# Nanobody mutations against RidA

The target is the enamine deaminase RidA from Pseudomonadota.

Target sequence: MVHSSTNGGTVGHIHRLESGRRLSEILVHDGRAFVSGQTADDPSQCIRGQTRQVLGSIDRLLRLAGTDRTRVLFANIWLRDLSDFDAMNEIWEDWIPEGCAPARATVAADLLGGDGVRIEIALQAAV

Starting nanobody, numbered sequentially along the chain: EVQLVESGGGLVKPGGSLRLSCAASGFDEFIVAMAWFRQAPGKEREFVSAIVWFGYTRYADSVKGRFTISRDNAKNSLYLQMNSLRAEDTAVYYCAAQSISTEGLDYDYWGQGTLVTVSS

Predicted structure:
Amino acid sequence: MVHSSTNGGTVGHIHRLESGRRLSEILVHDGRAFVSGQTADDPSQCIRGQTRQVLGSIDRLLRLAGTDRTRVLFANIWLRDLSDFDAMNEIWEDWIPEGCAPARATVAADLLGGDGVRIEIALQAAV
Amino acid sequence: EVQLVESGGGLVKPGGSLRLSCAASGFDEFIVAMAWFRQAPGKEREFVSAIVWFGYTRYADSVKGRFTISRDNAKNSLYLQMNSLRAEDTAVYYCAAQSISTEGLDYDYWGQGTLVTVSS
């Protein structure tokens, strides 16, 4: 059953999860989850493999916040090389449930995390 | 193995209060959320309230301001404080739990329910 009621949490409270000194991997405020940019744990894989790893990390973080991929609102996707766009989208379209496509921006960028990193995704979801 | 056992139901007059309890045991996975649902005779089961493991709470609009969900981690128990009860709150109340491995936002574990009757 999908929750359709308004949230009853404390006004203004921010729930920070998997936090370090520099960032939280995910946080929840006013019924929205914010997921920090995720990159592949093993960037030696091809773009399809890296995309699966990133989306798997996002799944774990969303579930920790009590939500899932059906409630994604906005996604930012950064690709090292735009030639990866179609291959990335094959994995993305398999991951996003029908009727649940979020707002999305996809652009090229230099990526941190090492020379092999081909993709980074950050997103927001409803909780 | 997994057990959710509700208690605290009963007969109460309109405007009265009841506190429901749900004793939870037997989980071997992380429980992301626990919730109360209710089902009135002849109606579909409906969401009442939920609490996520880090304390975030949700309420159905029909109970907001009157009901309060809480949990006691030491006793592994979930509670529903129901105030200002109305005849429309008459239902069997169910405790439910959602594990980290549950697909979607559905609840995999359910108690057997406790009856609440609000009547003059």

All structures here are computer models, and every effect on binding is predicted from them rather than measured.

## The binder's CDR loops

What does p.Arg58Tyr + p.Leu105Val do to the starting nanobody? Predicted binding is reduced, so the start remains the baseline. CDR2 trades a positive charge for an aromatic ring, and a CDR3 side chain shortens. Neither design docks reliably, so contacts cannot explain the difference.

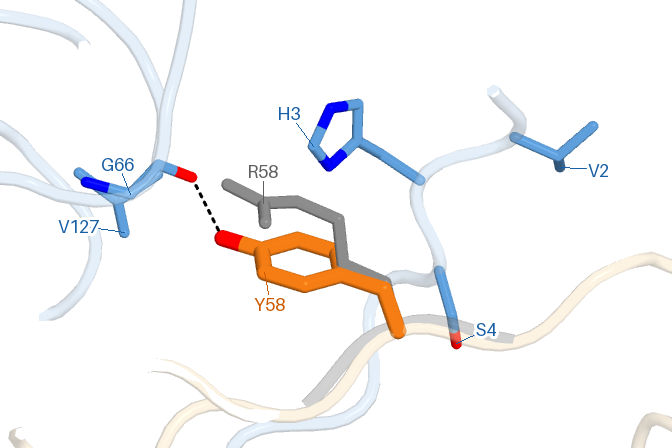
Binder mutation p.Arg58Tyr near target Val2, His3 and Gly66, with the old binder laid onto the new pose (old side chain gray, new orange, target residues blue). The close-ups each come from a single predicted structure, whose polar contacts are dashed; the description keeps to bonds found in a majority of the models.

How does p.Val52Thr + p.Trp53Met fare? It is inferior by the score and is dropped. CDR2 gains a hydroxyl and swaps a broad ring for a flexible chain, but the binder's placement is still too uncertain to interpret.

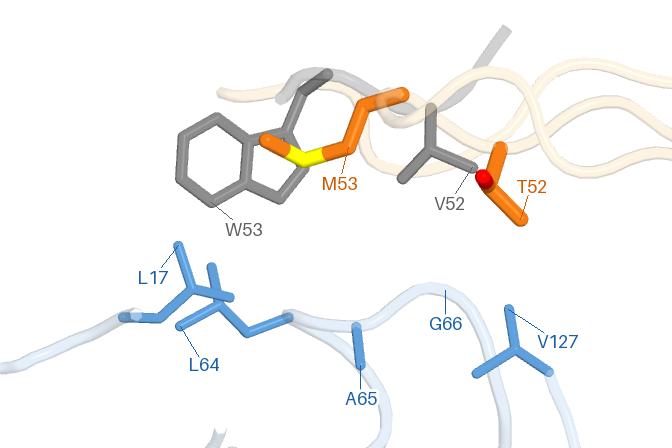
Mutations p.Val52Thr + p.Trp53Met near target Leu17, Leu64 and Gly66.

What about p.Val52Thr + p.Phe54Met? The modelled interface improves, and this becomes the baseline. The binder now has a credible position, with its Thr52 against target Gly66 and its Met54 against target His15, Val28 and Ala65. A flexible hydrophobic chain plausibly suits that largely nonpolar patch, though neither mutation is tested alone.

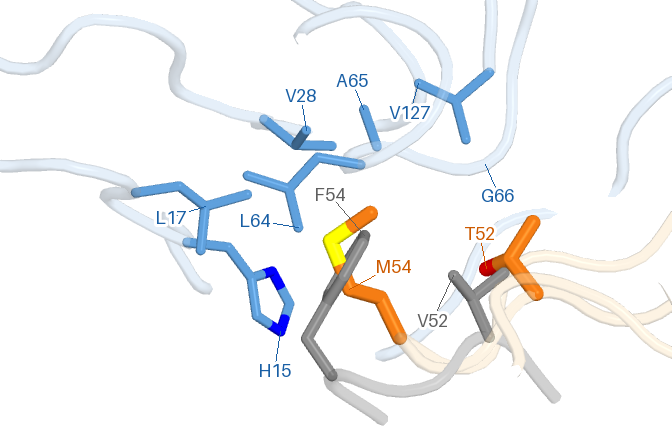
Mutations p.Val52Thr + p.Phe54Met near target His15, Val28, Ala65 and Gly66.

What follows from p.Phe30Asp + p.Met54Phe? Predicted binding is sharply reduced, and the baseline stands. Binder Phe30 only grazed target Leu64, while Met54 lay on the His15 patch; now the binder cannot be placed reliably. The new CDR1 charge, the rigid CDR2 ring or both could be responsible.

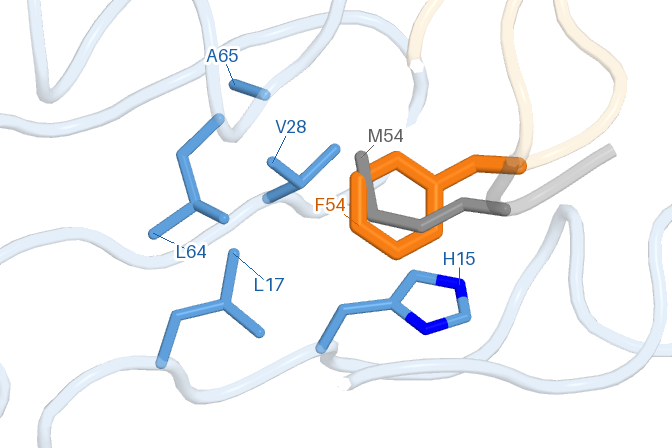
Mutation p.Met54Phe near target His15, Val28 and Ala65.

And p.Ala33Leu + p.Met54Phe? This pair is superior by the score and carries forward. Binder Leu33 brushes target Gly66, whereas alanine had no steady partner, and Phe54 keeps methionine's contacts. Hydrogen bonds appear from binder Arg58 to the target's Gly66 backbone and from binder Gln98 to target Arg63. The bulkier leucine may help settle the neighbouring loops.

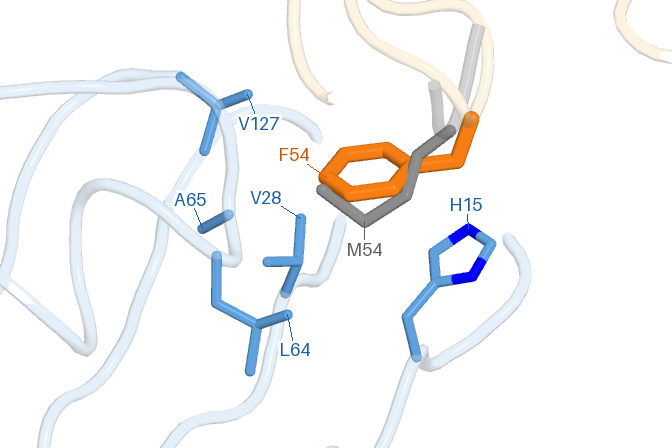
Mutation p.Met54Phe beside target His15, Val28, Leu64 and Ala65.

## The target's Gly66 loop and His15 patch

How does the model respond to p.Arg58Asp + p.Gly104Arg? The interface deteriorates severely, and the pair is discarded. Binder Arg58 bonded to target Gly66 and lay against target Arg71 despite their like charges, while the binder's Gly104 backbone bonded to target Arg63. The variant has no dependable docking. Aspartate cannot donate arginine's hydrogen bond, and replacing glycine may crowd or distort CDR3.

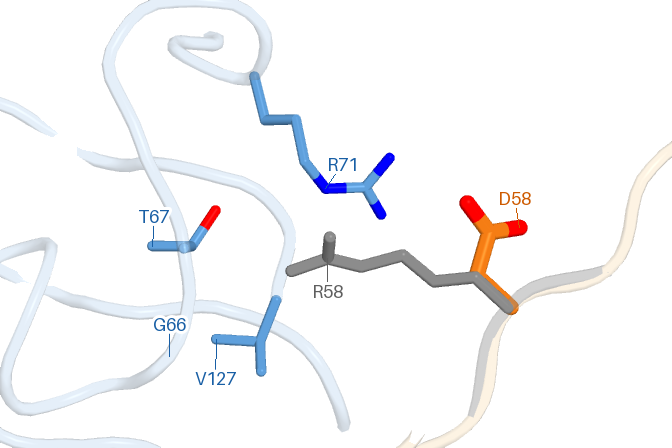
Mutation p.Arg58Asp near target Gly66 and Arg71, with the variant laid onto the earlier design's pose.

What is the effect of p.Phe54Leu + p.Leu105Phe? Predicted binding is improved, and both enter the baseline. Binder Leu54 keeps target His15 and Val28 but releases Ala65. Binder Phe105 adds target Pro97 to existing contacts with Asp68, Arg69 and Thr70, and binder Val32 now meets target Gly66. This round alone cannot apportion the gain.

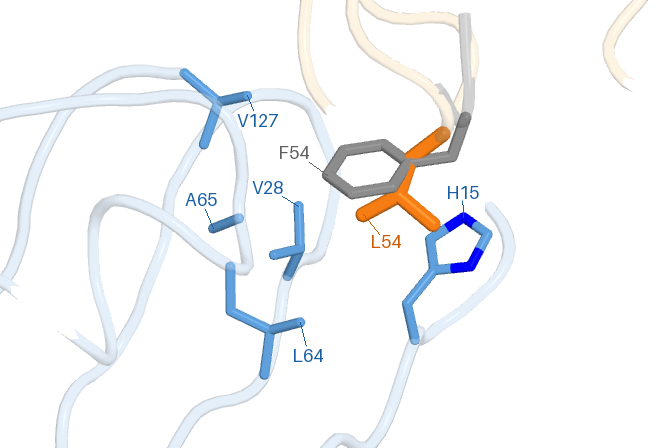
Mutation p.Phe54Leu near target His15, Val28 and Ala65.

Where does p.Phe30Asp + p.Leu54Phe lead? The variant is far inferior by the score and is not kept. Binder Phe30 had no consistent contact, Asp30 merely skims target Met1, and binder Phe54 regains target Ala65. These small contact changes do not explain so large a loss.

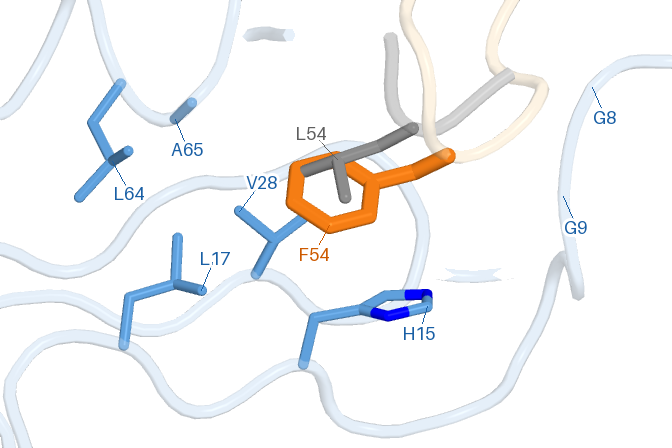
Mutation p.Leu54Phe near target His15, Leu17, Val28 and Ala65.

## Around target Arg63 and Asp68

What happens with p.Val32Ser + p.Ile100Val? The modelled interface deteriorates, leaving the baseline in place. Binder Val32 rested on target Arg63 and Gly66; serine instead hydrogen-bonds to the Arg63 backbone. Shortening binder Ile100 keeps target Leu64 but loses Arg63, which also loses its bond to binder Gln98 and its packing with binder Thr102. The new polar contact apparently cannot make up for a looser fit around this arginine.

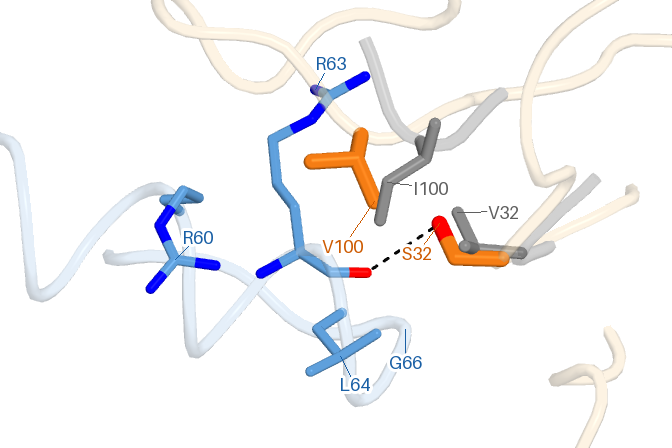
Mutations p.Val32Ser + p.Ile100Val near target Arg63, Leu64 and Gly66.

How does p.Val32Ala + p.Phe105Ile compare? Predicted binding is reduced, so neither is retained. Binder Ala32 only just reaches target Arg63 and Gly66, and Ile105 loses target Pro97. The binder shifts, and its Gln98 gains packing against target Arg63. Smaller side chains may fill the site less well, but the movement complicates that reading.

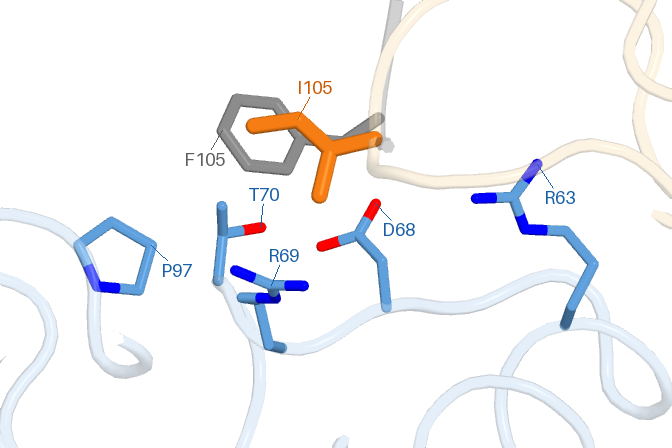
Mutation p.Phe105Ile near target Asp68, Arg69, Thr70 and Pro97.

What does p.Thr52Ser + p.Ser99Arg bring? By the score it is inferior, and the baseline holds. Binder Thr52 sat against target Gly66, whereas serine only grazes Ala65 and Gly66. Binder Val32 also loses its hold on that glycine. Binder position 99 skims target Arg63 either way, so threonine's missing methyl is a plausible, though unisolated, cause.

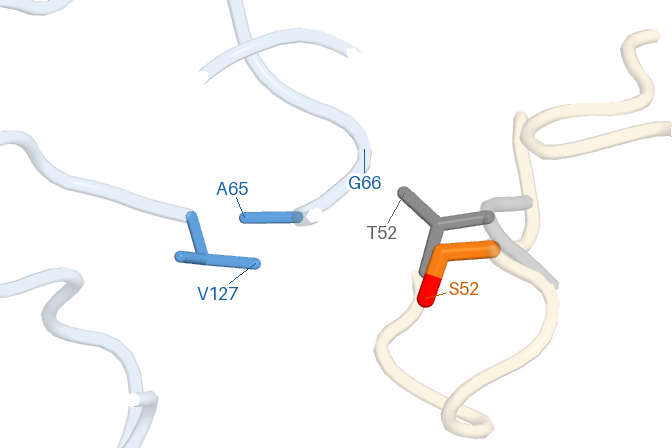
Mutation p.Thr52Ser near target Ala65, Gly66 and Val127.

What does p.Phe105Leu do alone? The modelled interface improves, giving a new baseline. Binder Leu105 retains target Asp68 and Thr70 while giving up Arg69 and Pro97, so the contacts do not explain the gain. Touching more residues need not mean fitting better. The result also suggests that Leu54 drove the earlier gain from p.Phe54Leu + p.Leu105Phe.

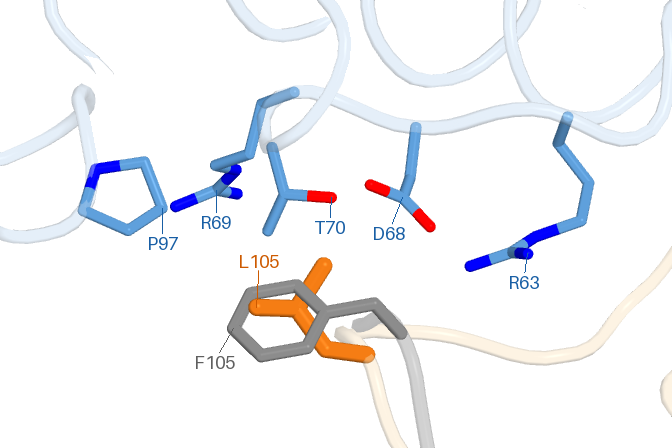
Mutation p.Phe105Leu near target Asp68, Arg69, Thr70 and Pro97.

## The CDR2 and CDR3 contact surfaces

What comes of p.Leu54Phe + p.Tyr56Arg? Predicted binding is greatly reduced, and the pair is set aside. Binder Leu54 touched target His15 and Val28. Binder Tyr56 spread across target Asn7, Val28, Asp30, Gly31 and Val127, bonding to the Asp30 backbone. The variant no longer docks convincingly, perhaps because arginine cannot replace that ring, although Phe54 may contribute.

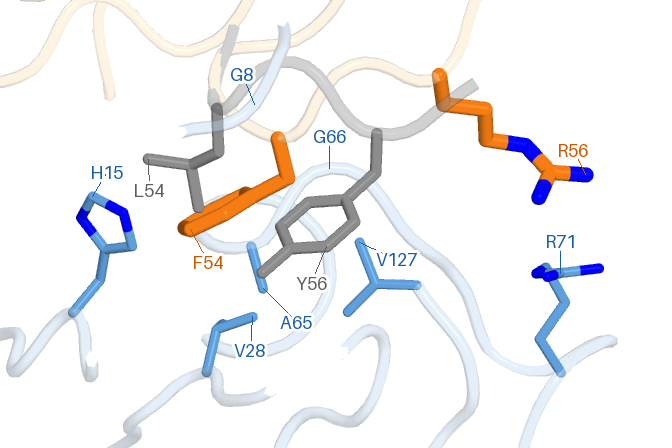
Mutations p.Leu54Phe + p.Tyr56Arg near target His15, Val28 and Val127.

How is p.Thr102Ser + p.Leu105Ile received? It is inferior by the score and goes no further. Binder Ser102 keeps the backbone hydrogen bond to target Arg63 but loses threonine's packing there. Binder Ile105 meets target Asp68 and Thr70 as leucine did. The lost methyl or isoleucine's different branching could account for the decline.

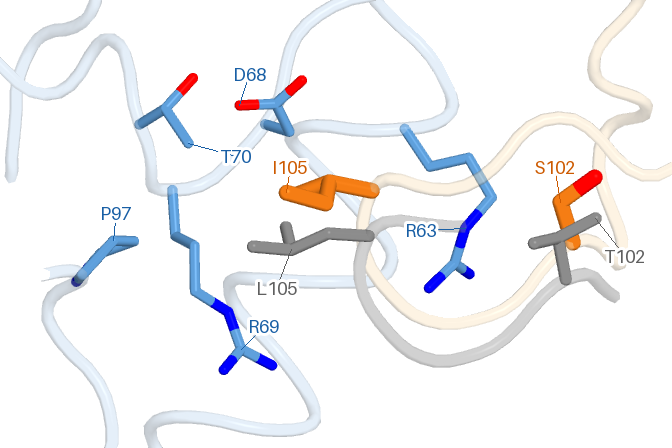
Mutations p.Thr102Ser + p.Leu105Ile near target Arg63, Asp68 and Thr70.

What if the pair is p.Leu54Phe + p.Thr102Ser? The modelled interface deteriorates markedly, and the baseline stays. Contacts give no clear reason: binder Phe54 adds target Ala65 and Val127, and Ser102 keeps its bond and packing with target Arg63. Binder Tyr56 even gains a bond to the target's Gly31 backbone, and Leu105 reaches target Arg69. Since the previous round shares Ser102, Phe54 appears costlier than Ile105 in this setting.

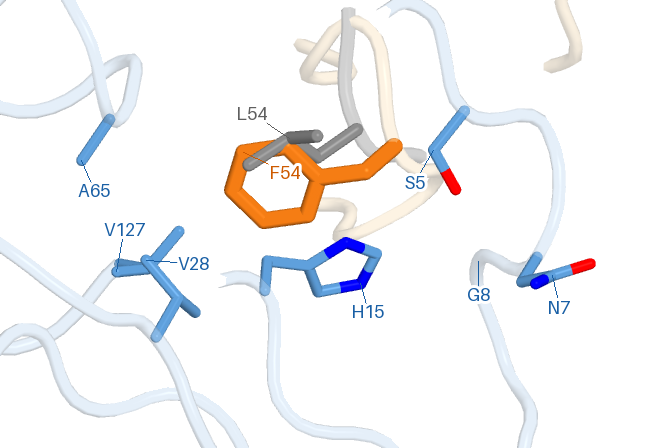
Mutation p.Leu54Phe near target His15, Val28, Ala65 and Val127.

How does p.Tyr56Asn + p.Arg58Glu turn out? Predicted binding is strongly reduced, and neither mutation is adopted. Binder Tyr56 and Arg58 bonded to the target backbone at Asp30 and Gly66, respectively; the variant has no trustworthy placement. Asparagine offers much less surface than tyrosine. Glutamate might be expected to attract target Arg71, but any such benefit seems outweighed.

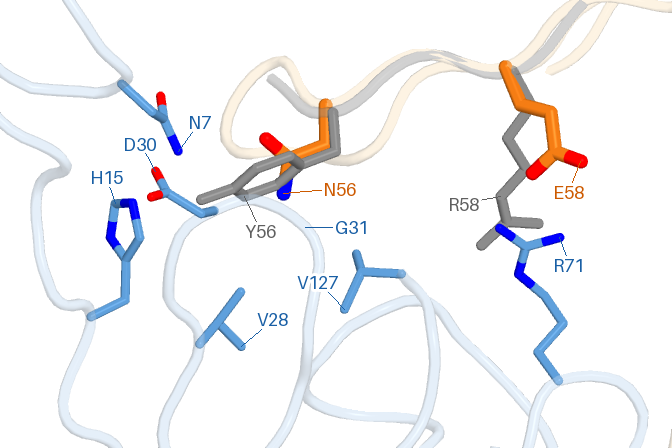
Mutations p.Tyr56Asn + p.Arg58Glu near target Val28, Asp30 and Arg71, with the variant laid onto the earlier design's pose.

## The whole interface

The best design differs from the start by p.Ala33Leu + p.Val52Thr + p.Phe54Leu. It is far superior by the score, and its interface is modelled with confidence.

Its sequence: EVQLVESGGGLVKPGGSLRLSCAASGFDEFIVLMAWFRQAPGKEREFVSAITWLGYTRYADSVKGRFTISRDNAKNSLYLQMNSLRAEDTAVYYCAAQSISTEGLDYDYWGQGTLVTVSS

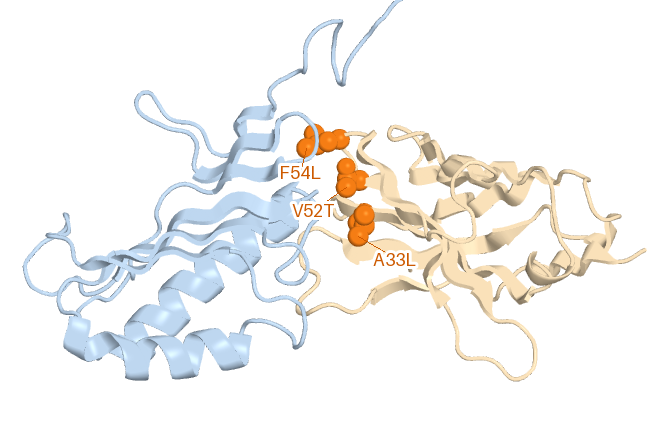
The final complex, with the target pale blue, the binder pale orange and side chains that differ from the start as orange spheres.

In the binder's CDR2, the predictions favor a small, branched Thr52 against target Gly66 and an aliphatic Leu54 on target His15 and Val28. Aromatic binder residues combine packing with hydrogen bonding: Trp53 lies on target Leu17 and bonds to the Leu64 backbone, while Tyr56 covers the target's Asp30 loop. Binder Arg58 supplies a long donor that reaches the target's Gly66 backbone.

Around target Arg63, the models favor branched hydrophobic side chains at binder Val32 and Ile100, with hydrogen bonds from binder Gln98 and the backbones of Thr102 and Gly104. At binder position 105, leucine is preferred to phenylalanine against target Asp68 and Thr70.

The predictions discourage trimming binder positions 32, 52, 100 and 102, replacing Trp53, Tyr56 or Gly104, and placing acids at 30 or 58. Phenylalanine at 54 belongs to one improved pair, but every variant that puts it in place of leucine fares far worse. Apart from the leucine and phenylalanine comparison at 105, these preferences are inferred from paired mutations.